Mutating a minibinder against a Vibrio recombinase

The target is a recombinase family protein from Vibrio parahaemolyticus, possibly a single domain of it.

Target sequence: MEALLRFIQPGDHINVHSIDRLARNLKDLRMLIDEVTAKKCSIQFHKENLLFTSEKNTFQDLMLNMLGAVAEFERTIINERRLEGI

Starting binder: MSKKFRKVLEEGYEYVKDEDVKEDYEKLIKGEFSRKKLIKEFKKFIKKTKNPEGKQFFKVVLTLLEA

Modelled complex:
């Protein structure tokens, strides 16, 4: 994930099959998207038909906020499952 | 955390344009909801929604909830 950020150049377009391919940790996914758009790149998730660009809009901001909110739910559930694995 | 998630769902209301879905969505976000409840209801909304923006909103949220 971080290796990708070192190689992208302004104007690059990153194609990802789905959010699931990058989203082992939804908080990290939001940070990745923020860094990609901050470098004036774009990233597209084809399964979800979702595009994030450096040109902000209300829908993309909403989706970014939703990533953060859902990640809080996911973290609680994941921790419970890990404790049960003993 | 419920407050933050509720706020995001309230902001998403503007993308819910199908009238019969809009009413059900409004009832959902004003009440108590859980991850399981949201997944169940959003699957129904995706099937009912004809508006492309609303359908995309529901699909993205559902994918995030199930991830």
């Amino acid at each position: 994930m971080e290796a990708l950020l070192r190689f992208i150049q302004p104007g690059d377009h990153i194609n990802v099959h789905s959010i699931d391919r990058l989203a082992r940790n939804l908080k990290d996914l939001r940070m990745l998207i923020d860094e990609v758009t901050a470098k004036k790149c774009s990233i597209q998730f084809h399964k979800e038909n979702l595009l994030f660009t450096s040109e902000k809009n209300t829908f993309q901001d909403l989706m970014l906020n939703m990533l953060g909110a859902v990640a809080e739910f996911e973290r609680t559930i994941i921790n419970e499952r890990r404790l049960e694995g003993i | 955390m419920s407050k933050k998630f509720r706020k995001v769902l309230e902001e998403g209301y503007e993308y819910v344009k199908d009238e019969d879905v809009k009413e059900d969505y409004e009832k959902l976000i004003k009440g108590e909801f859980s991850r399981k409840k949201l997944i169940k209801e959003f699957k129904k909304f995706i099937k009912k929604t004809k508006n492309p923006e609303g359908k995309q909103f529901f699909k993205v949220v559902l994918t995030l909830l199930e991830a």

Every structure and outcome here is computed rather than measured, with each effect resting on a model's assessment of the interface.

What does p.Glu11Ile + p.Leu65Val do to the binder? Glu11, in its first helix, grazes target Leu62 and Asn65, while Leu65, in its fourth, rests on target Val70.

Prediction: Affinity falls, and the starting design remains the reference. The model cannot place the variant reliably. Both new residues are β-branched, which may strain their helices.

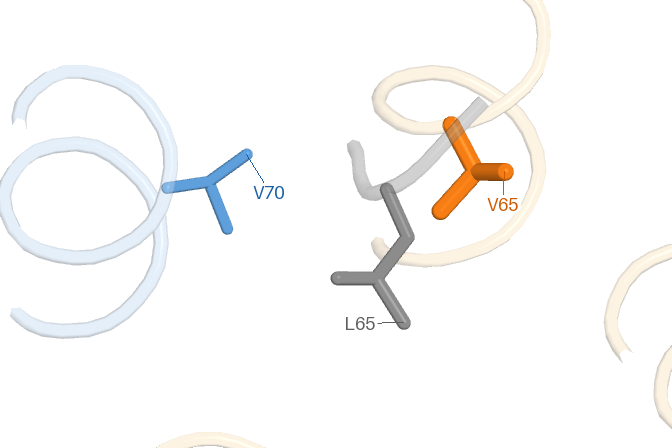
Close-up of p.Leu65Val by target Val70, with the old side chain gray, the new one orange and target residues blue. These views use one predicted model apiece and draw its polar contacts as dashes; the text follows the consensus of the predictions, so the two can differ.

How does p.Met1Gln + p.Tyr15Phe fare? Met1, at the binder's tip, touches target Phe73. Tyr15, in helix 1, lies against target Phe59 and Leu62 and hydrogen-bonds to the Phe59 backbone.

Prediction: The pair is harmless but no better, and is not kept. Gln1 finds no lasting partner, while Phe15 retains the nonpolar contacts and adds target Thr58. The lost hydrogen bond appears dispensable.

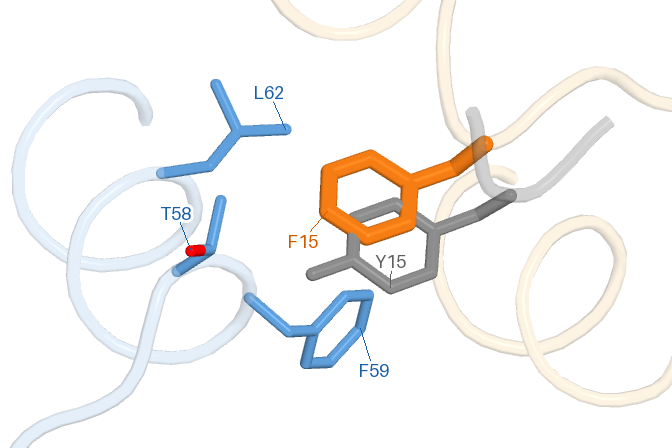
p.Tyr15Phe beside target Thr58, Phe59 and Leu62.

What about p.Phe5Arg + p.Leu64Val? Phe5, in helix 1, covers target Met66, Ala69, Val70 and Phe73. Leu64, in helix 4, meets target Met66, Leu67 and Val70.

Prediction: Computed binding goes down, with no dependable placement. A charge on this oily patch and a shorter side chain at 64 could each be responsible.

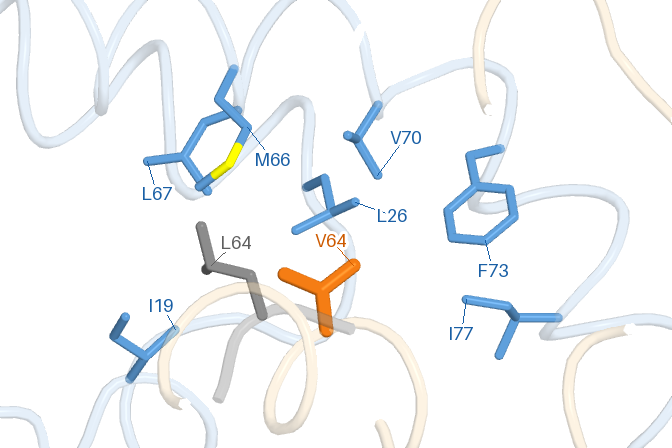
p.Leu64Val near target Met66, Leu67 and Val70.

Does p.Phe5Trp + p.Leu65Met suit the same patch? Both original residues touch target Val70, with Phe5 also reaching Phe73.

Prediction: The variant underperforms in silico and its docking is uncertain. Both replacements are hydrophobic, so shape may be the trouble, perhaps tryptophan's bulk.

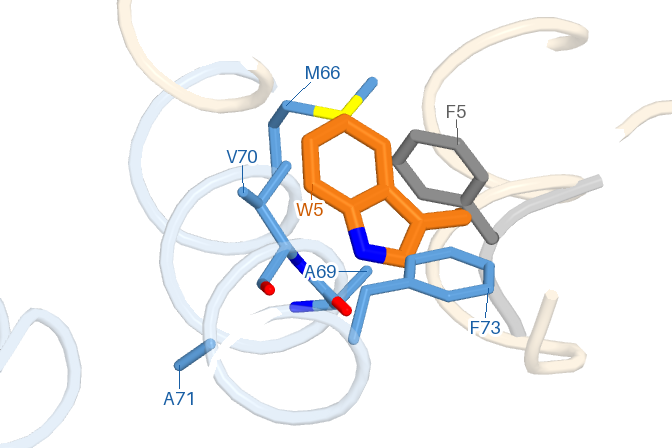
p.Phe5Trp, overlaid on the earlier design's pose, with target Met66, Ala69, Val70 and Phe73.

What happens with p.Thr63Ile alone? Thr63, in helix 4, leans on Glu48 in a target loop.

Prediction: Affinity is essentially unchanged, and the reference stands. Ile63 still meets Glu48, and binder Leu65 picks up target Phe73. Extra hydrocarbon seems to offer little beside a charged residue.

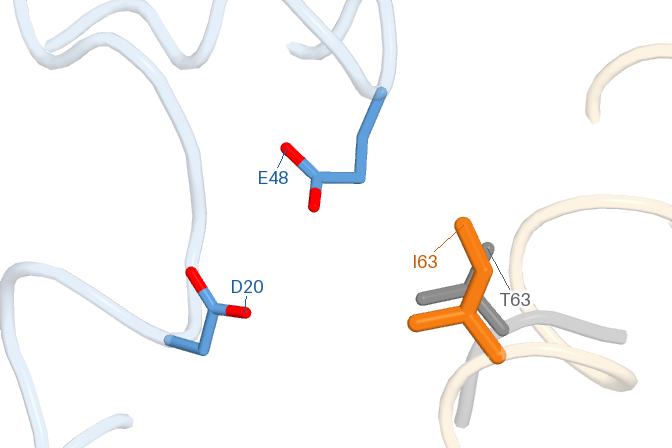
p.Thr63Ile with target Asp20 and Glu48.

How does p.Glu11Tyr + p.Leu64Val compare? Glu11 skims target Leu62 and Asn65, whereas Leu64 sits against target Met66, Leu67 and Val70.

Prediction: The combination is harmful, leaving no trustworthy pose. Val64 has now appeared in two weaker variants, hinting that this position needs reach, though neither isolates it.

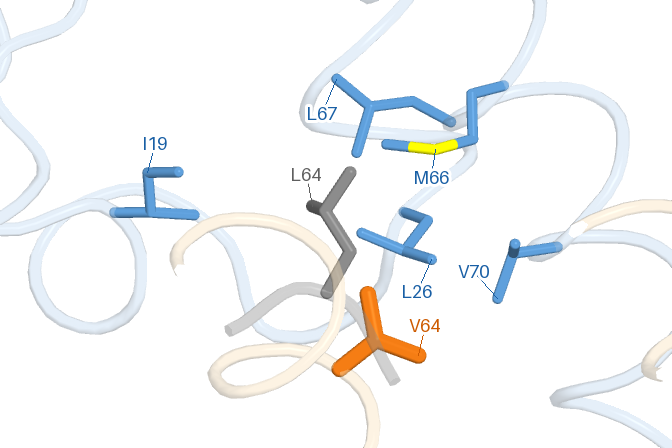
p.Leu64Val with target Ile19, Leu26, Met66, Leu67 and Val70.

What comes of p.Phe5His + p.Leu9Ile, both in helix 1? Phe5 spans the target patch from Met66 to Phe73, and Leu9 just brushes Met66.

Prediction: Affinity falls, and the model is unsure where the binder sits. Polar histidine may be a poor match for this surface, although Ile9 could share the blame.

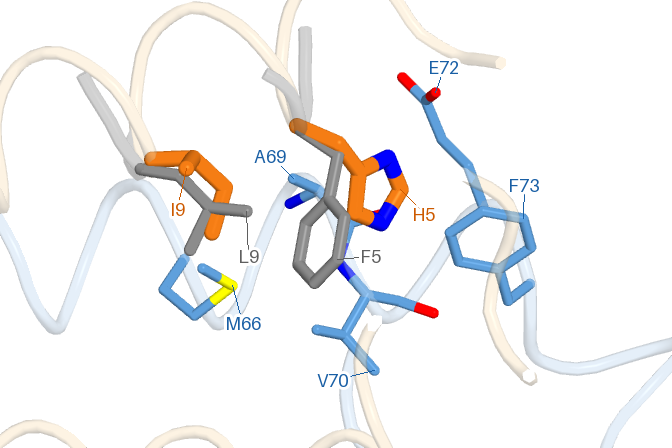
p.Phe5His + p.Leu9Ile facing target Met66, Ala69, Val70 and Phe73.

And p.Phe5Leu by itself? It removes the ring lying on target Met66, Ala69, Val70 and Phe73.

Prediction: The variant outperforms in silico and becomes the reference. Leu5 holds only Ala69 and Phe73. Binder Val8 shifts from target Leu62 to Ala69, and binder Phe33 meets Phe73 as Met1 leaves it. A smaller hydrophobic side chain may let the neighbors settle more comfortably.

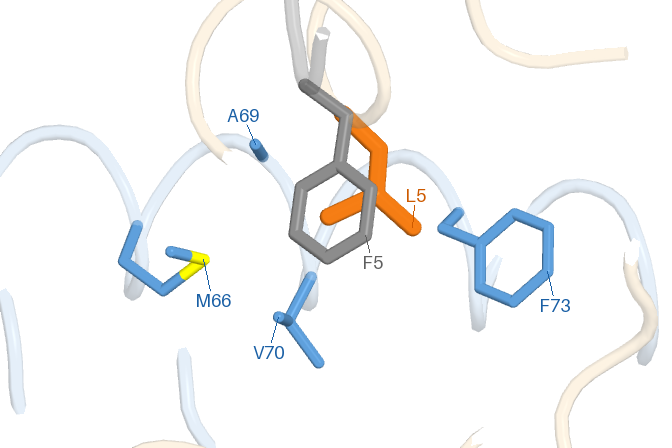
p.Phe5Leu against target Met66, Ala69, Val70 and Phe73.

What is the effect of p.Ser2Leu + p.Phe57Ile? Ser2, in the opening loop, touches target Phe73. Phe57, in helix 4, contacts target Leu62, Met63 and Met66.

Prediction: Computed binding goes down. Leu2 keeps Phe73, and Ile57 trades Leu62 for Phe59. Despite gains elsewhere, including a salt bridge, binder Val61 and Leu64 lose target Met66, suggesting that the ring helps seat helix 4.

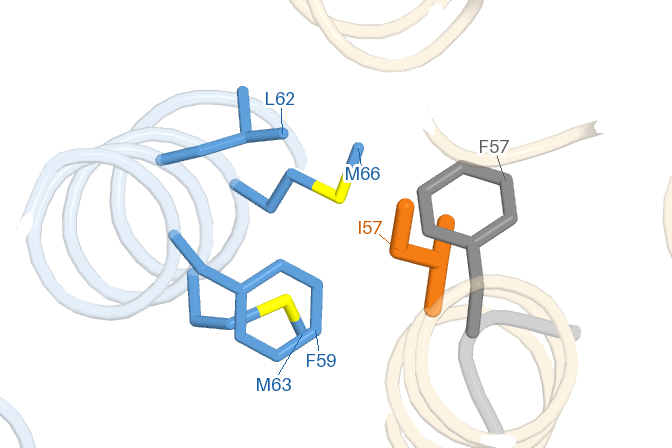
p.Phe57Ile among target Phe59, Leu62, Met63 and Met66.

Where does p.Leu9Tyr + p.Glu11Lys lead? Leu9 now rests on target Met66, and Glu11 remains at the fringe of target Leu62 and Asn65.

Prediction: Affinity falls sharply, and no reliable complex emerges. Burying a hydroxyl near Met66 or reversing the charge at 11 might be costly, but there are no contacts to settle it.

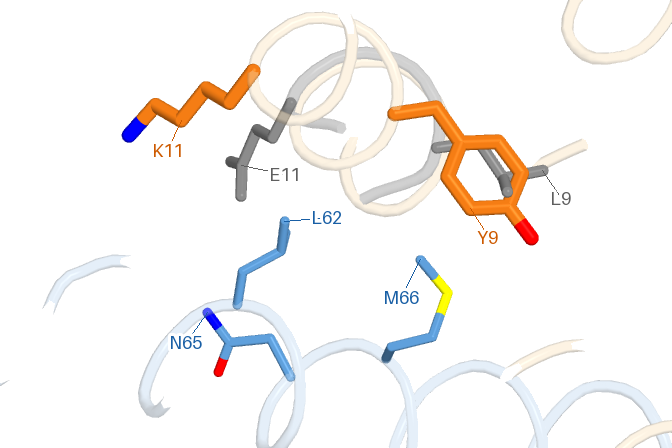
p.Leu9Tyr + p.Glu11Lys, overlaid on the earlier design's pose, near target Leu62, Asn65 and Met66.

How does helix 4 take p.Thr63Ser + p.Leu64Met? In this reference Thr63 touches target Ile19, and Leu64 meets target Met66, Leu67 and Val70.

Prediction: The pair is helpful and is carried forward. Ser63 hydrogen-bonds to target Glu48, while Met64 keeps leucine's partners and adds target Met63. Either the polar bond or methionine's flexible reach could explain the gain.

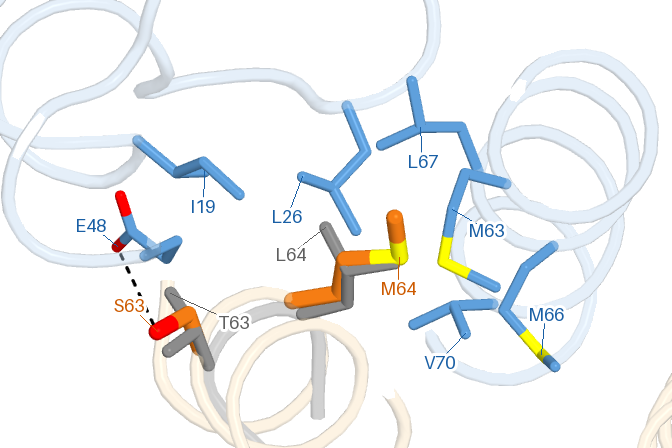
p.Thr63Ser + p.Leu64Met with target Glu48, Met63, Met66, Leu67 and Val70.

What about p.Phe57Ser + p.Val61Tyr, in the same helix? Phe57 nestles among target Phe59, Leu62, Met63 and Met66, and Val61 touches Met66.

Prediction: Computed binding drops steeply. Ser57 retains only a faint touch on Phe59. Tyr61 reaches Met63 and Met66 but apparently cannot replace the buried ring, and may crowd the site itself.

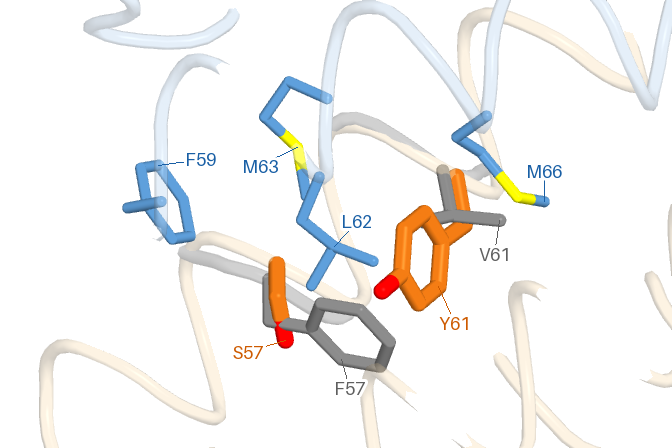
p.Phe57Ser + p.Val61Tyr opposite target Phe59, Leu62, Met63 and Met66.

How does p.Leu9Phe + p.Ala67Leu perform? Leu9 lies on target Met66. Ala67, the binder's last residue, only grazes target Ile19, Leu26 and Glu74.

Prediction: Affinity rises, making this the new reference. Phe9 stays on Met66, while Leu67 settles among target Ile19, Asp20, Arg24, Asn25, Leu26 and Leu29. Binder Met64 also swaps target Val70 for Leu26. Filling that pocket is a plausible cause, though Phe9 may contribute.

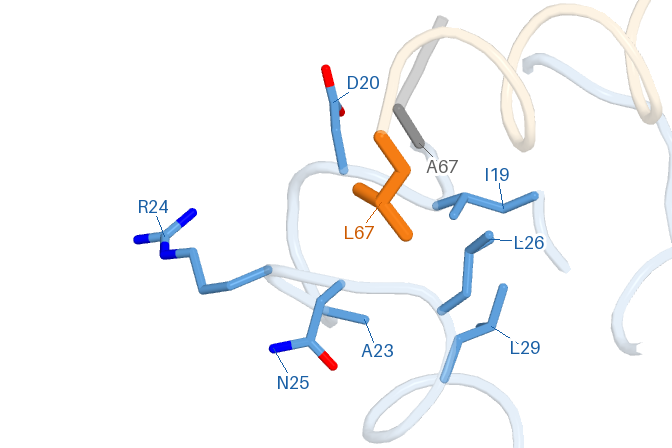
p.Ala67Leu with target Ile19, Asp20, Arg24, Asn25, Leu26 and Leu29.

What follows from p.Lys4Arg + p.Arg35Lys + p.Gln56Ser + p.Lys59Arg? Lys4, in helix 1, touches target Ala69, and Arg35, in helix 3, forms a salt bridge with target Glu74. In helix 4, Gln56 contacts target Phe59 and hydrogen-bonds to the Asn49 backbone, while Lys59 skims target Lys47 and Glu48.

Prediction: Computed binding goes up, and all four are kept. Arg4 forms a salt bridge with target Glu72. Lys35 preserves the Glu74 bridge and lies along target Phe73 and Ile77. Ser56 bonds to the backbone of both Glu48 and Asn49, and Arg59 rests against Glu48. Better polar pairing around the rim probably helps, but no single mutation can be credited.

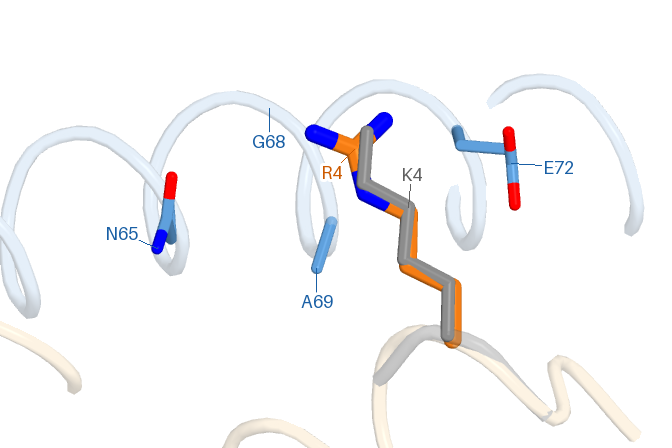
p.Lys4Arg beside target Gly68, Ala69 and Glu72.

What does p.Tyr15Lys + p.Leu65Phe bring? Tyr15 covers target Phe59 and Leu62, and Leu65 now has only slight contact with target Val70 and Glu74.

Prediction: The variant underperforms badly in silico. Lys15 keeps tyrosine's partners and hydrogen-bonds to target Thr58, and Phe65 meets target Val70 and Phe73. Yet binder Ser2, Arg4 and Val8 each lose a contact, so the missing ring at 15 or added bulk at 65 may displace helix 1.

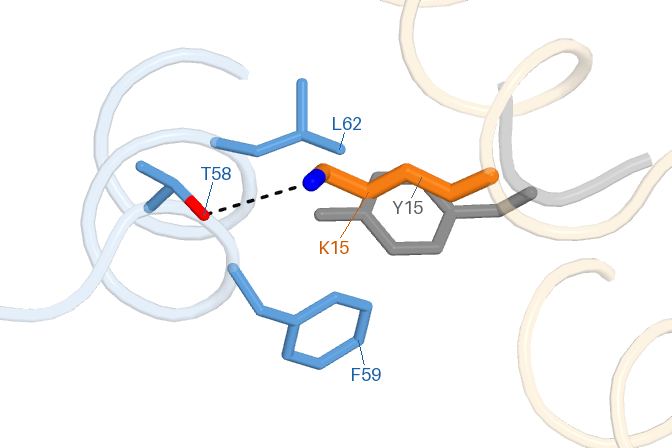
p.Tyr15Lys next to target Thr58, Phe59 and Leu62.

How about p.Leu5Ala + p.Leu67Phe? Leu5 touches target Ala69, Val70 and Phe73, and binder Leu67 occupies the pocket running from target Ile19 to Leu29.

Prediction: The pair is harmful. Ala5 retains only Ala69, and Phe67 misses target Ala23 and Leu29. Alanine is probably too small, and the rigid ring may fit less well. New hydrogen bonds from binder Ser2 to target Glu72 do not make up the difference.

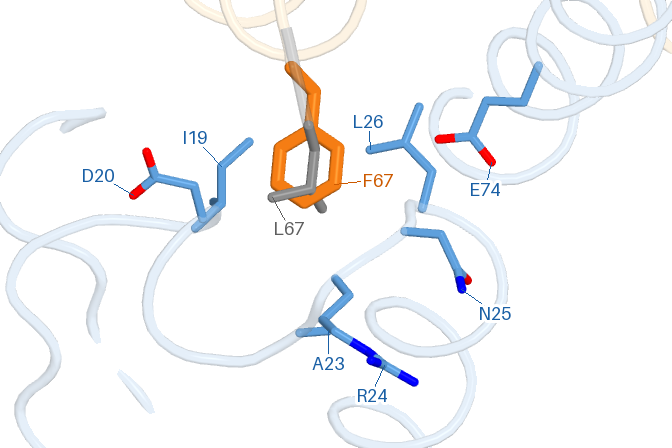
p.Leu67Phe with target Ile19, Asp20, Ala23, Arg24, Asn25 and Leu26.

What does p.Glu11Tyr + p.Leu67Met change? Glu11 still sits at the edge of target Leu62 and Asn65, and binder Leu67 is in its pocket.

Prediction: Affinity falls. Tyr11 merely brushes Leu62, and Met67 keeps most pocket contacts but loses target Asp20. These modest shifts do not clearly explain the decline.

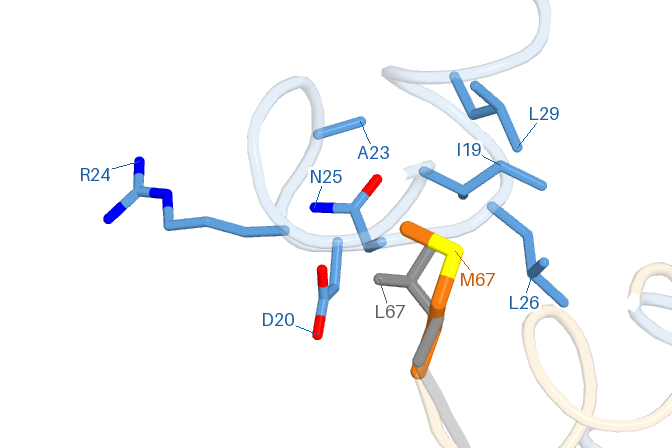
p.Leu67Met with target Ile19, Asp20, Arg24, Leu26 and Leu29.

The best design overall carries p.Lys4Arg + p.Phe5Leu + p.Leu9Phe + p.Arg35Lys + p.Gln56Ser + p.Lys59Arg + p.Thr63Ser + p.Leu64Met + p.Ala67Leu. It far outperforms the start in silico, with a confidently modelled interface.

Final binder: MSKRLRKVFEEGYEYVKDEDVKEDYEKLIKGEFSKKKLIKEFKKFIKKTKNPEGKSFFRVVLSMLEL

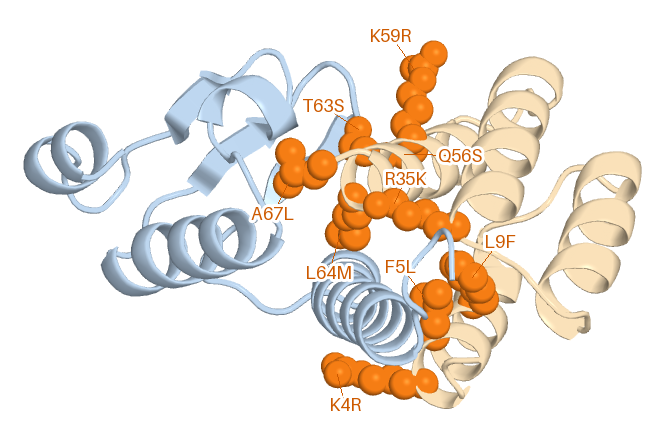
The final complex, with the target pale blue, the binder pale orange and side chains that differ from the start as orange spheres.

The predictions favor a binder that covers the target's hydrophobic helical face, from Phe59 to Phe73, with well-sized nonpolar side chains. That means leucine at binder position 5, aromatic rings at 15 and 57, and phenylalanine at 9 and methionine at 64 beside target Met66. A terminal leucine suits the pocket around target Ile19, Leu26 and Leu29. At the rim, they favor basic residues at 4 and 35 for target Glu72 and Glu74, and serines at 56 and 63, with Arg59, for the Glu48 region.

They disfavor polar, very large or tiny residues at 5, losing the ring at 15 or 57, shortening 64, and replacing Glu11, Leu65 or the terminal leucine. These cautions come from paired mutations, so each is tentative on its own.